Scientist: The binder covers a mostly helical surface of MecI, the methicillin resistance regulatory protein from Tissierellales, where hydrophobic side chains lie among charged ones.

The target sequence is MRLSNSELNVMEVIWNEKYINERNEIQALEVAKVLEKELGWKRNTTYTVLKKLIDKGAIERYYPNYTIKPLVSKEEIAITETERLIDGIFKGSAINYLSTFLSTKKLSSKDIEEIKKMLDKLDKA

The starting design, a two-helix minibinder, is NEESESESDETDKEFERFLQYIKIWTRVMVERLMNPTSDDPEVKKYLKKLRRKFKRDMLKIVEGFAQ

Folding the sequences together gives this model.
Amino acid sequence: MRLSNSELNVMEVIWNEKYINERNEIQALEVAKVLEKELGWKRNTTYTVLKKLIDKGAIERYYPNYTIKPLVSKEEIAITETERLIDGIFKGSAINYLSTFLSTKKLSSKDIEEIKKMLDKLDKA
Amino acid sequence: NEESESESDETDKEFERFLQYIKIWTRVMVERLMNPTSDDPEVKKYLKKLRRKFKRDMLKIVEGFAQ
Repeated sequence: MRLSNSELNVMEVIWNEKYINERNEIQALEVAKVLEKELGWKRNTTYTVLKKLIDKGAIERYYPNYTIKPLVSKEEIAITETERLIDGIFKGSAINYLSTFLSTKKLSSKDIEEIKKMLDKLDKA
Repeated sequence: NEESESESDETDKEFERFLQYIKIWTRVMVERLMNPTSDDPEVKKYLKKLRRKFKRDMLKIVEGFAQ
């Protein structure tokens, strides 16, 4: 499943423990309020993207209220998106995209050390 | 409002998302490589090669973007 940046903005609200209830659910109005506050999205924009996410099978809507539950996890989407980009890097097709996108951004030394610590576990075996 | 934040803020959000997803993926891949479902000695030998290759390739990616 491939999600646009706008769709990921919505999903990150739906995945966020700050906004969801004990049943891992959130109302569409609450999603719209968060995205209006954080990104300035009009409510119609949020509802349009929610409909796209329902059509893709990324979220489920409950009746009669517009209550939402995610059908895909952040881990599932992160794995899919990262594997797509990494496959492009090793085949060379995405190197230009990553070079352009990341040319103005650099990984911090803290982020590099965090990733290196994860990778160091591989030496244990 | 779709344009309440600048384009640089959207790019910063996309970069932070990309970084978060790579960290999640790296953690999951390390866990998979360190916890094989098979005790077959040939699978273990192959996994040892995969661990080395994965670490080398990931360090190349991460350190390439640090410069």

Colleague: All structures and binding effects here are computed, not measured. Each candidate alters the incumbent, the best design so far, and is compared with it.

Scientist: Binder V43, in helix 2, has no lasting target contact. Does V43E lose affinity?

Colleague: No, predicted affinity is preserved. Glutamate makes no lasting contact either, which probably explains the tie. The incumbent stays.

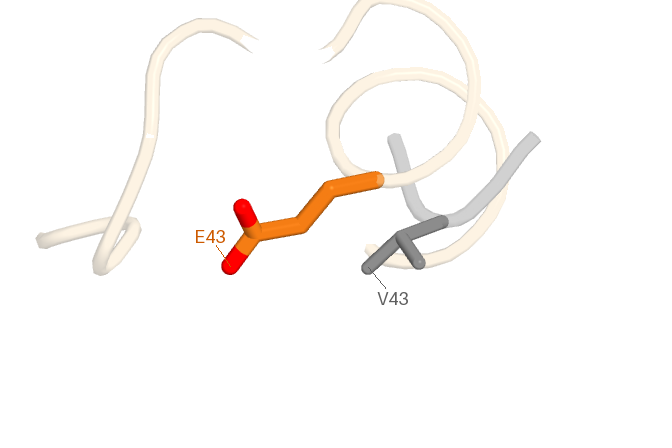
V43E has no target residue near enough to draw; close-ups show old side chains gray, new ones orange and target residues blue. Here and below, any dashes link polar atoms that lie close in one sampled model; the text follows the consensus of the predictions, so the two can differ.

Scientist: Are K13Q, D57Y and L59D together an improvement? The original residues touch target L39, F90, and K116 and L119, respectively.

Colleague: No, a large predicted regression, with no reliable placement of the binder. Aspartate may suit target L119 poorly, but the changes cannot be separated.

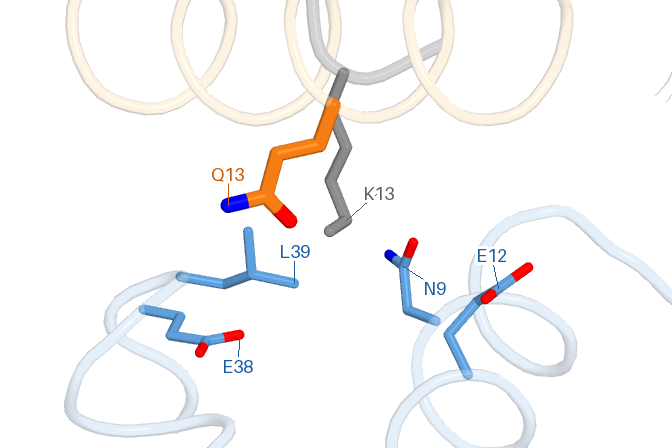
K13Q with target N9, E12, E38 and L39.

Scientist: Summarise the effect of N1E, I61F and A66Y. Binder N1 makes no stable contact, I61 meets target F90, and A66 meets target I112.

Colleague: Reduced binding in the model. Position 1 stays free, tyrosine keeps target I112, and phenylalanine trades target F90 for L98. That shift might be the cost, though nothing isolates it.

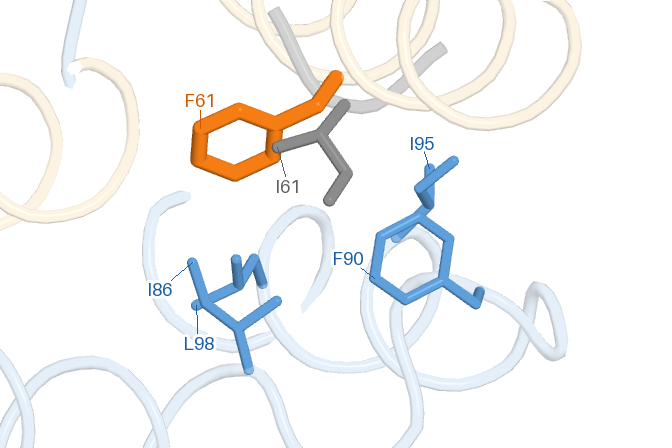
I61F with target I86, F90, I95 and L98.

Scientist: Binder E2 only grazes target residues 39 to 42. Should E2D keep, gain or lose binding?

Colleague: Likely keep it. The shorter aspartate has no persistent contact, so that touch seems dispensable. We retain the incumbent.

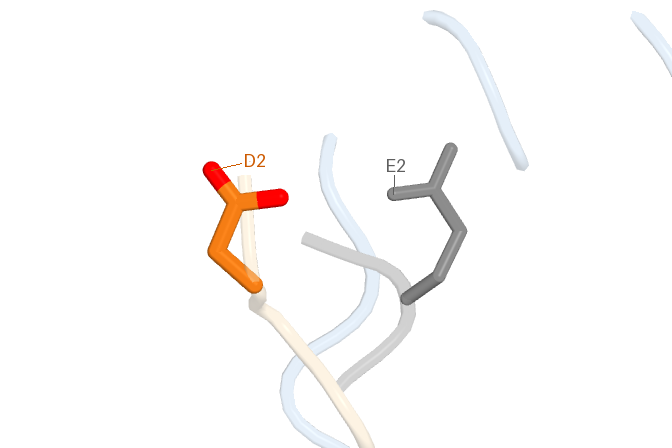
E2D, with the old binder overlaid on the new pose and no target residue close enough to draw.

Scientist: Binder R17, in helix 1, lies against target L8, hydrogen-bonds to N9 and forms a salt bridge with E12. Does R17Q outperform the incumbent?

Colleague: No, it is predicted to underperform badly, and its pose is uncertain. Glutamine is shorter and neutral, so it probably cannot reproduce that network.

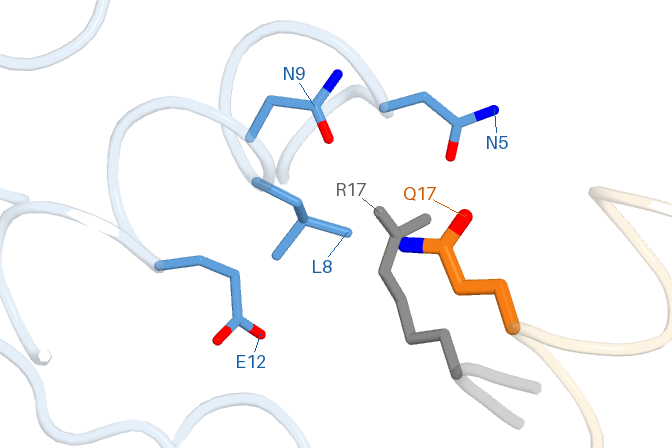
R17Q with target N5, L8, N9 and E12.

Scientist: Estimate the effect of E2Q, I24T and R51N. Binder E2 is peripheral, I24 rests on target K74, E75 and A78, and R51 on target L122 and A125.

Colleague: They likely impair binding severely, leaving no dependable pose. Smaller side chains at 24 and 51 may sacrifice packing, but neither is tested alone.

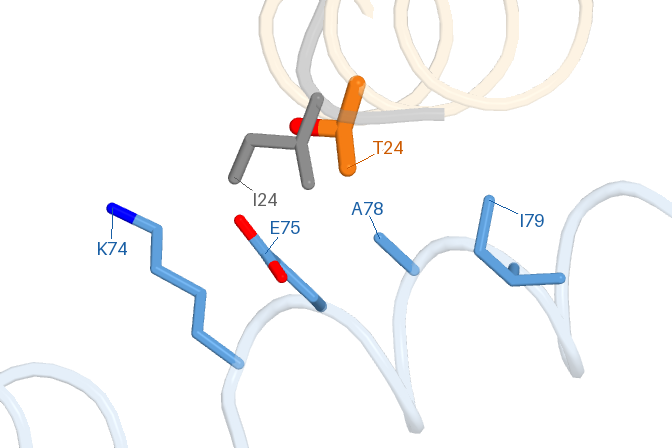
I24T with target K74, E75, A78 and I79.

Scientist: Does L59Q lose affinity? That helix 2 leucine sits against target K116 and L119.

Colleague: Yes, predicted affinity falls. Glutamine only brushes target L119, and binder R51 loses target A125. This patch appears to prefer a hydrophobic partner.

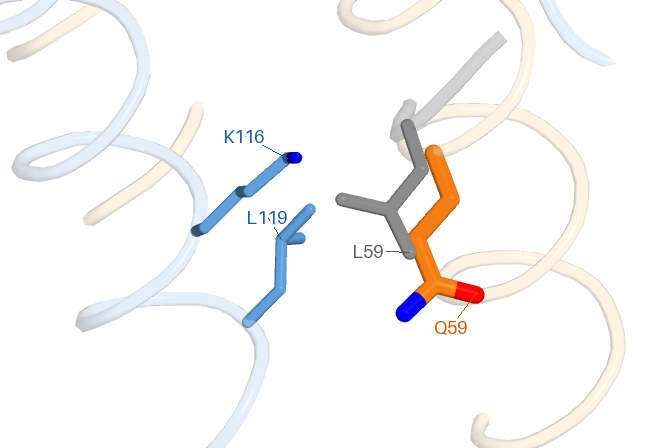
L59Q with target K116 and L119.

Scientist: Are F15Q and L19Y an improvement? Binder F15 contacts target F101, K105 and K106, while L19 contacts target L107.

Colleague: No, a predicted regression. Tyrosine adds target L102, but glutamine retains only K105, and binder D12 loses its salt bridge to that lysine. Removing the ring at 15 is a plausible, unproven cause.

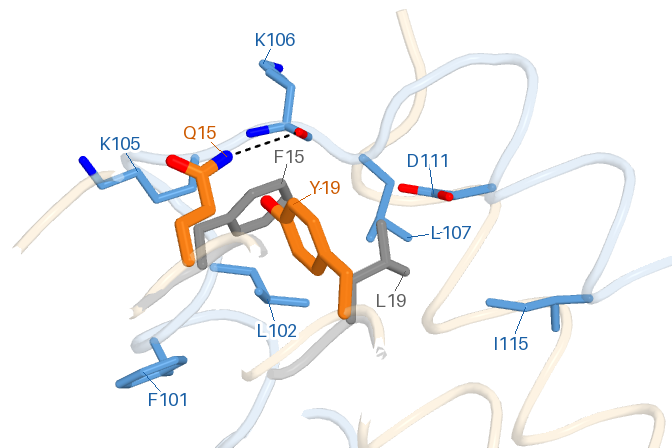
F15Q and L19Y with target F101, L102, K105, K106 and L107.

Scientist: Summarise the effect of R17K, replacing the arginine that engages target L8, N9 and E12.

Colleague: Sharply reduced binding is predicted, without a trustworthy pose. Since lysine and glutamine both fall short, charge alone seems insufficient. Arginine's reach and branched hydrogen-bonding group probably matter.

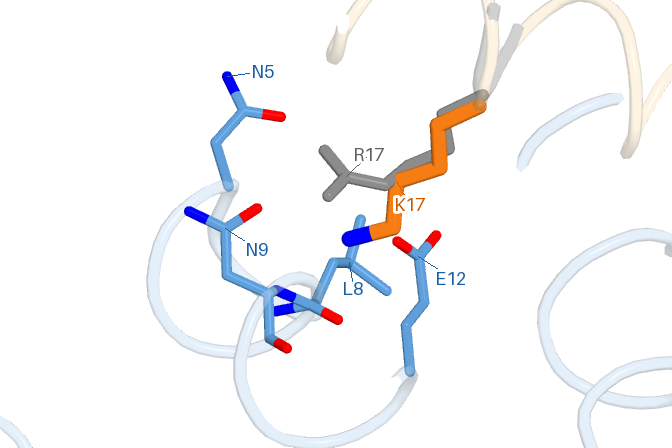
R17K, overlaid on the earlier design's pose, with target N5, L8, N9 and E12.

Scientist: Binder G64, late in helix 2, has no regular target contact. Should G64I keep, gain or lose binding?

Colleague: Likely gain, and it becomes the incumbent. Isoleucine reaches target L102, and binder F65 gains a backbone hydrogen bond with target L107. Added hydrophobic contact and a steadier helix could both contribute.

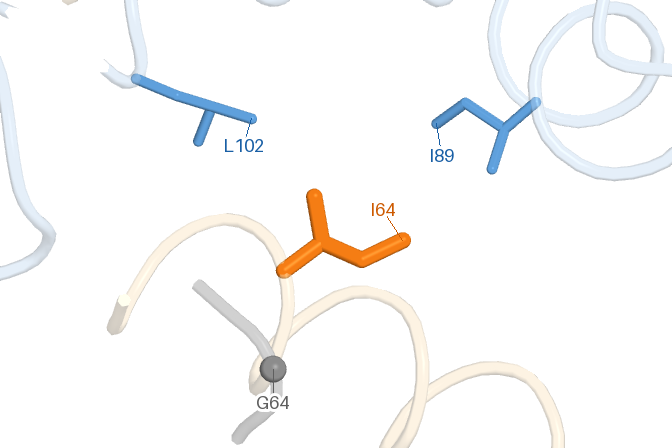
G64I with target I89 and L102.

Scientist: Do Y21F, L59E and I61R outperform that incumbent? Binder Y21 touches target L8 and A78 and hydrogen-bonds to E12 and T82. Binder L59 covers target K116 and L119, and I61 covers target I86 and F90.

Colleague: No, they underperform in the prediction. Phenylalanine packs broadly but loses the hydrogen bonds, glutamate approaches the similarly charged target D120, and arginine shifts to target I95 and S99. Any of these could hurt.

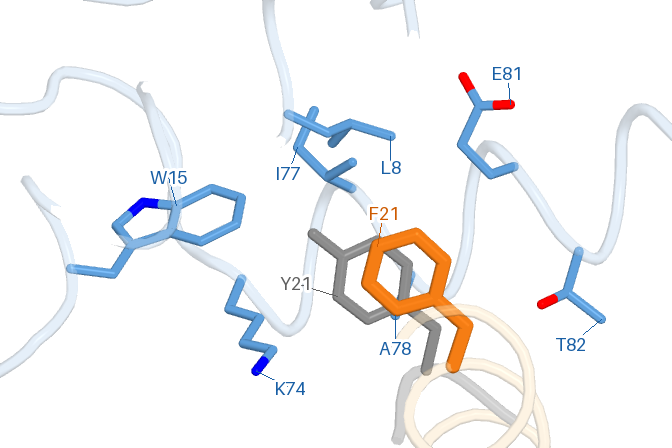
Y21F with target L8, K74, I77, A78, E81 and T82.

Scientist: Estimate the effect of Q20D and T26I. Binder Q20 hydrogen-bonds to target K74, and T26 touches target M118 and L119.

Colleague: They likely improve binding, and both carry forward. Aspartate forms a salt bridge with target K74, despite nearby E12, while isoleucine rests on M118. Binder W25 also gains a hydrogen bond to target E83. Charge pairing and a more hydrophobic side chain may each help.

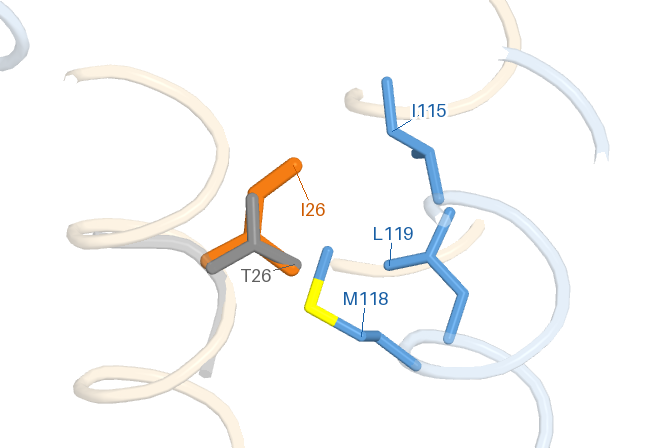
T26I with target I115, M118 and L119.

Scientist: Do L19A, W25Y and A66S lose affinity? Binder L19 meets target L107, and A66 skims target I112. Binder W25 spans target I79, T82, E83 and I86, with that hydrogen bond.

Colleague: No, predicted affinity rises, making this the incumbent. Tyrosine keeps those neighbours without the hydrogen bond, while alanine and serine make only light contact. Binder T11, I22 and K23 gain target F101, T82 and I115, respectively. Smaller side chains may let the helix settle, but no single change earns the credit.

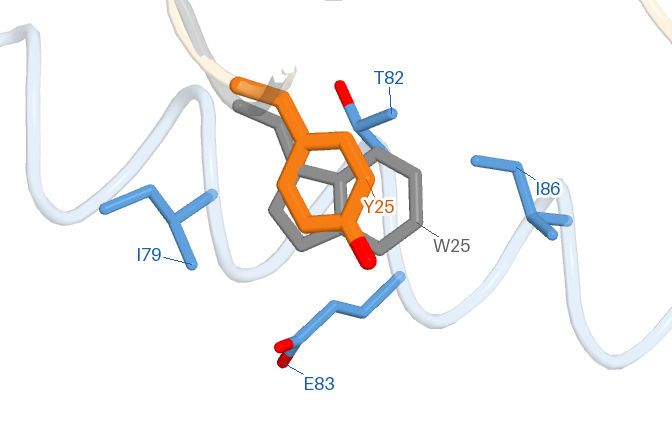
W25Y with target I79, T82, E83 and I86.

Scientist: Is Y25I an improvement, replacing the ring over target I79, T82, E83 and I86?

Colleague: No, a large predicted regression, and the binder cannot be placed reliably. Tryptophan and tyrosine both fit, suggesting this patch needs a broad aromatic face.

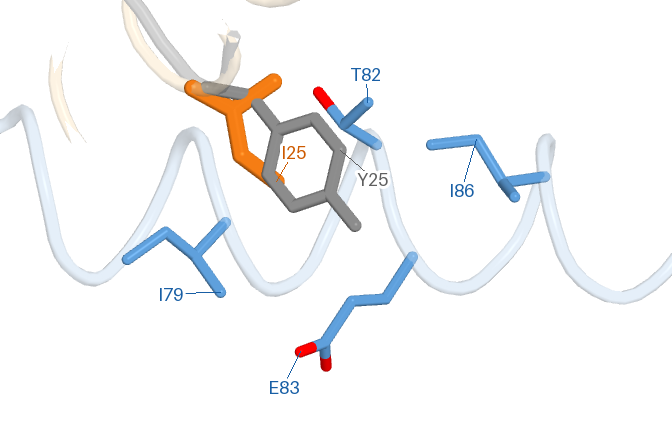
Y25I with target I79, T82, E83 and I86.

Scientist: Summarise the effect of F15E and F65R. Binder F15 contacts target F101 and K105 through L107. Binder F65 touches target Y97 and L107, bonding to the latter's backbone.

Colleague: Greatly reduced binding is expected. Glutamate merely grazes target K105 and K106, arginine keeps only its packing against L107, and binder D12 loses its salt bridge. Charges probably substitute poorly for rings on this hydrophobic patch.

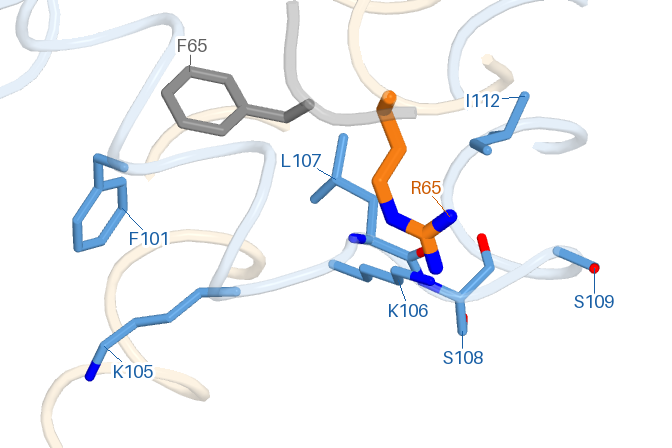
F65R with target F101, K105, K106, L107 and I112.

Scientist: Should R27F and V30A keep, gain or lose binding? Binder R27 forms a salt bridge with target E75 and touches M118, while V30 meets target K121 and L122.

Colleague: Likely lose, by a wide margin. Phenylalanine keeps target M118 but not the bridge, alanine trades K121 for M118, and binder L33 loses target L122. Lost charge pairing, thinner packing or both may be responsible.

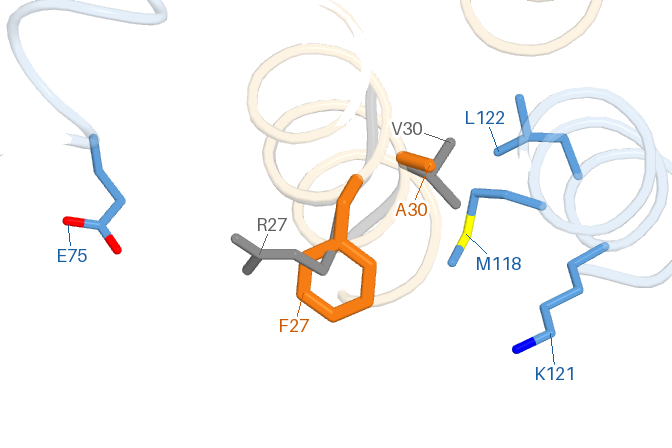
R27F and V30A with target E75, M118, K121 and L122.

Scientist: Which design is best overall, and what does this target want?

Colleague: The one carrying L19A, Q20D, W25Y, T26I, G64I and A66S, predicted to bind far better than the start, with a confidently modelled interface.

Its sequence is NEESESESDETDKEFERFADYIKIYIRVMVERLMNPTSDDPEVKKYLKKLRRKFKRDMLKIVEIFSQ

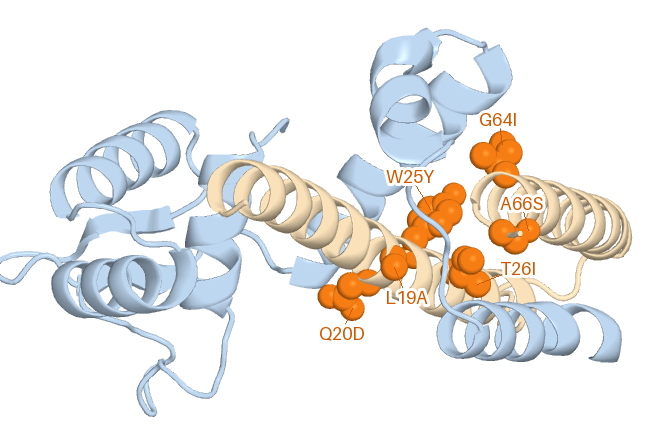
The final complex, with the target pale blue, the binder pale orange and changed side chains as orange spheres.

Colleague: Single changes give the clearest evidence. The predictions favor binder arginine at 17 by target N5 and N9, an aromatic at 25 over target I79 and I86, leucine at 59 against target L119, and isoleucine at 64.

Less certainly, they favor keeping binder F15, Y21 and F65 aromatic, and I24, I26, V30 and I61 aliphatic, with D20 and R27 pairing with target K74 and E75. Small residues appear to suit binder positions 19 and 66, while 2 and 43 tolerate the changes tried. Avoid shortening R17, removing the ring at 25, or putting polar side chains where the binder covers the target's hydrophobic patches.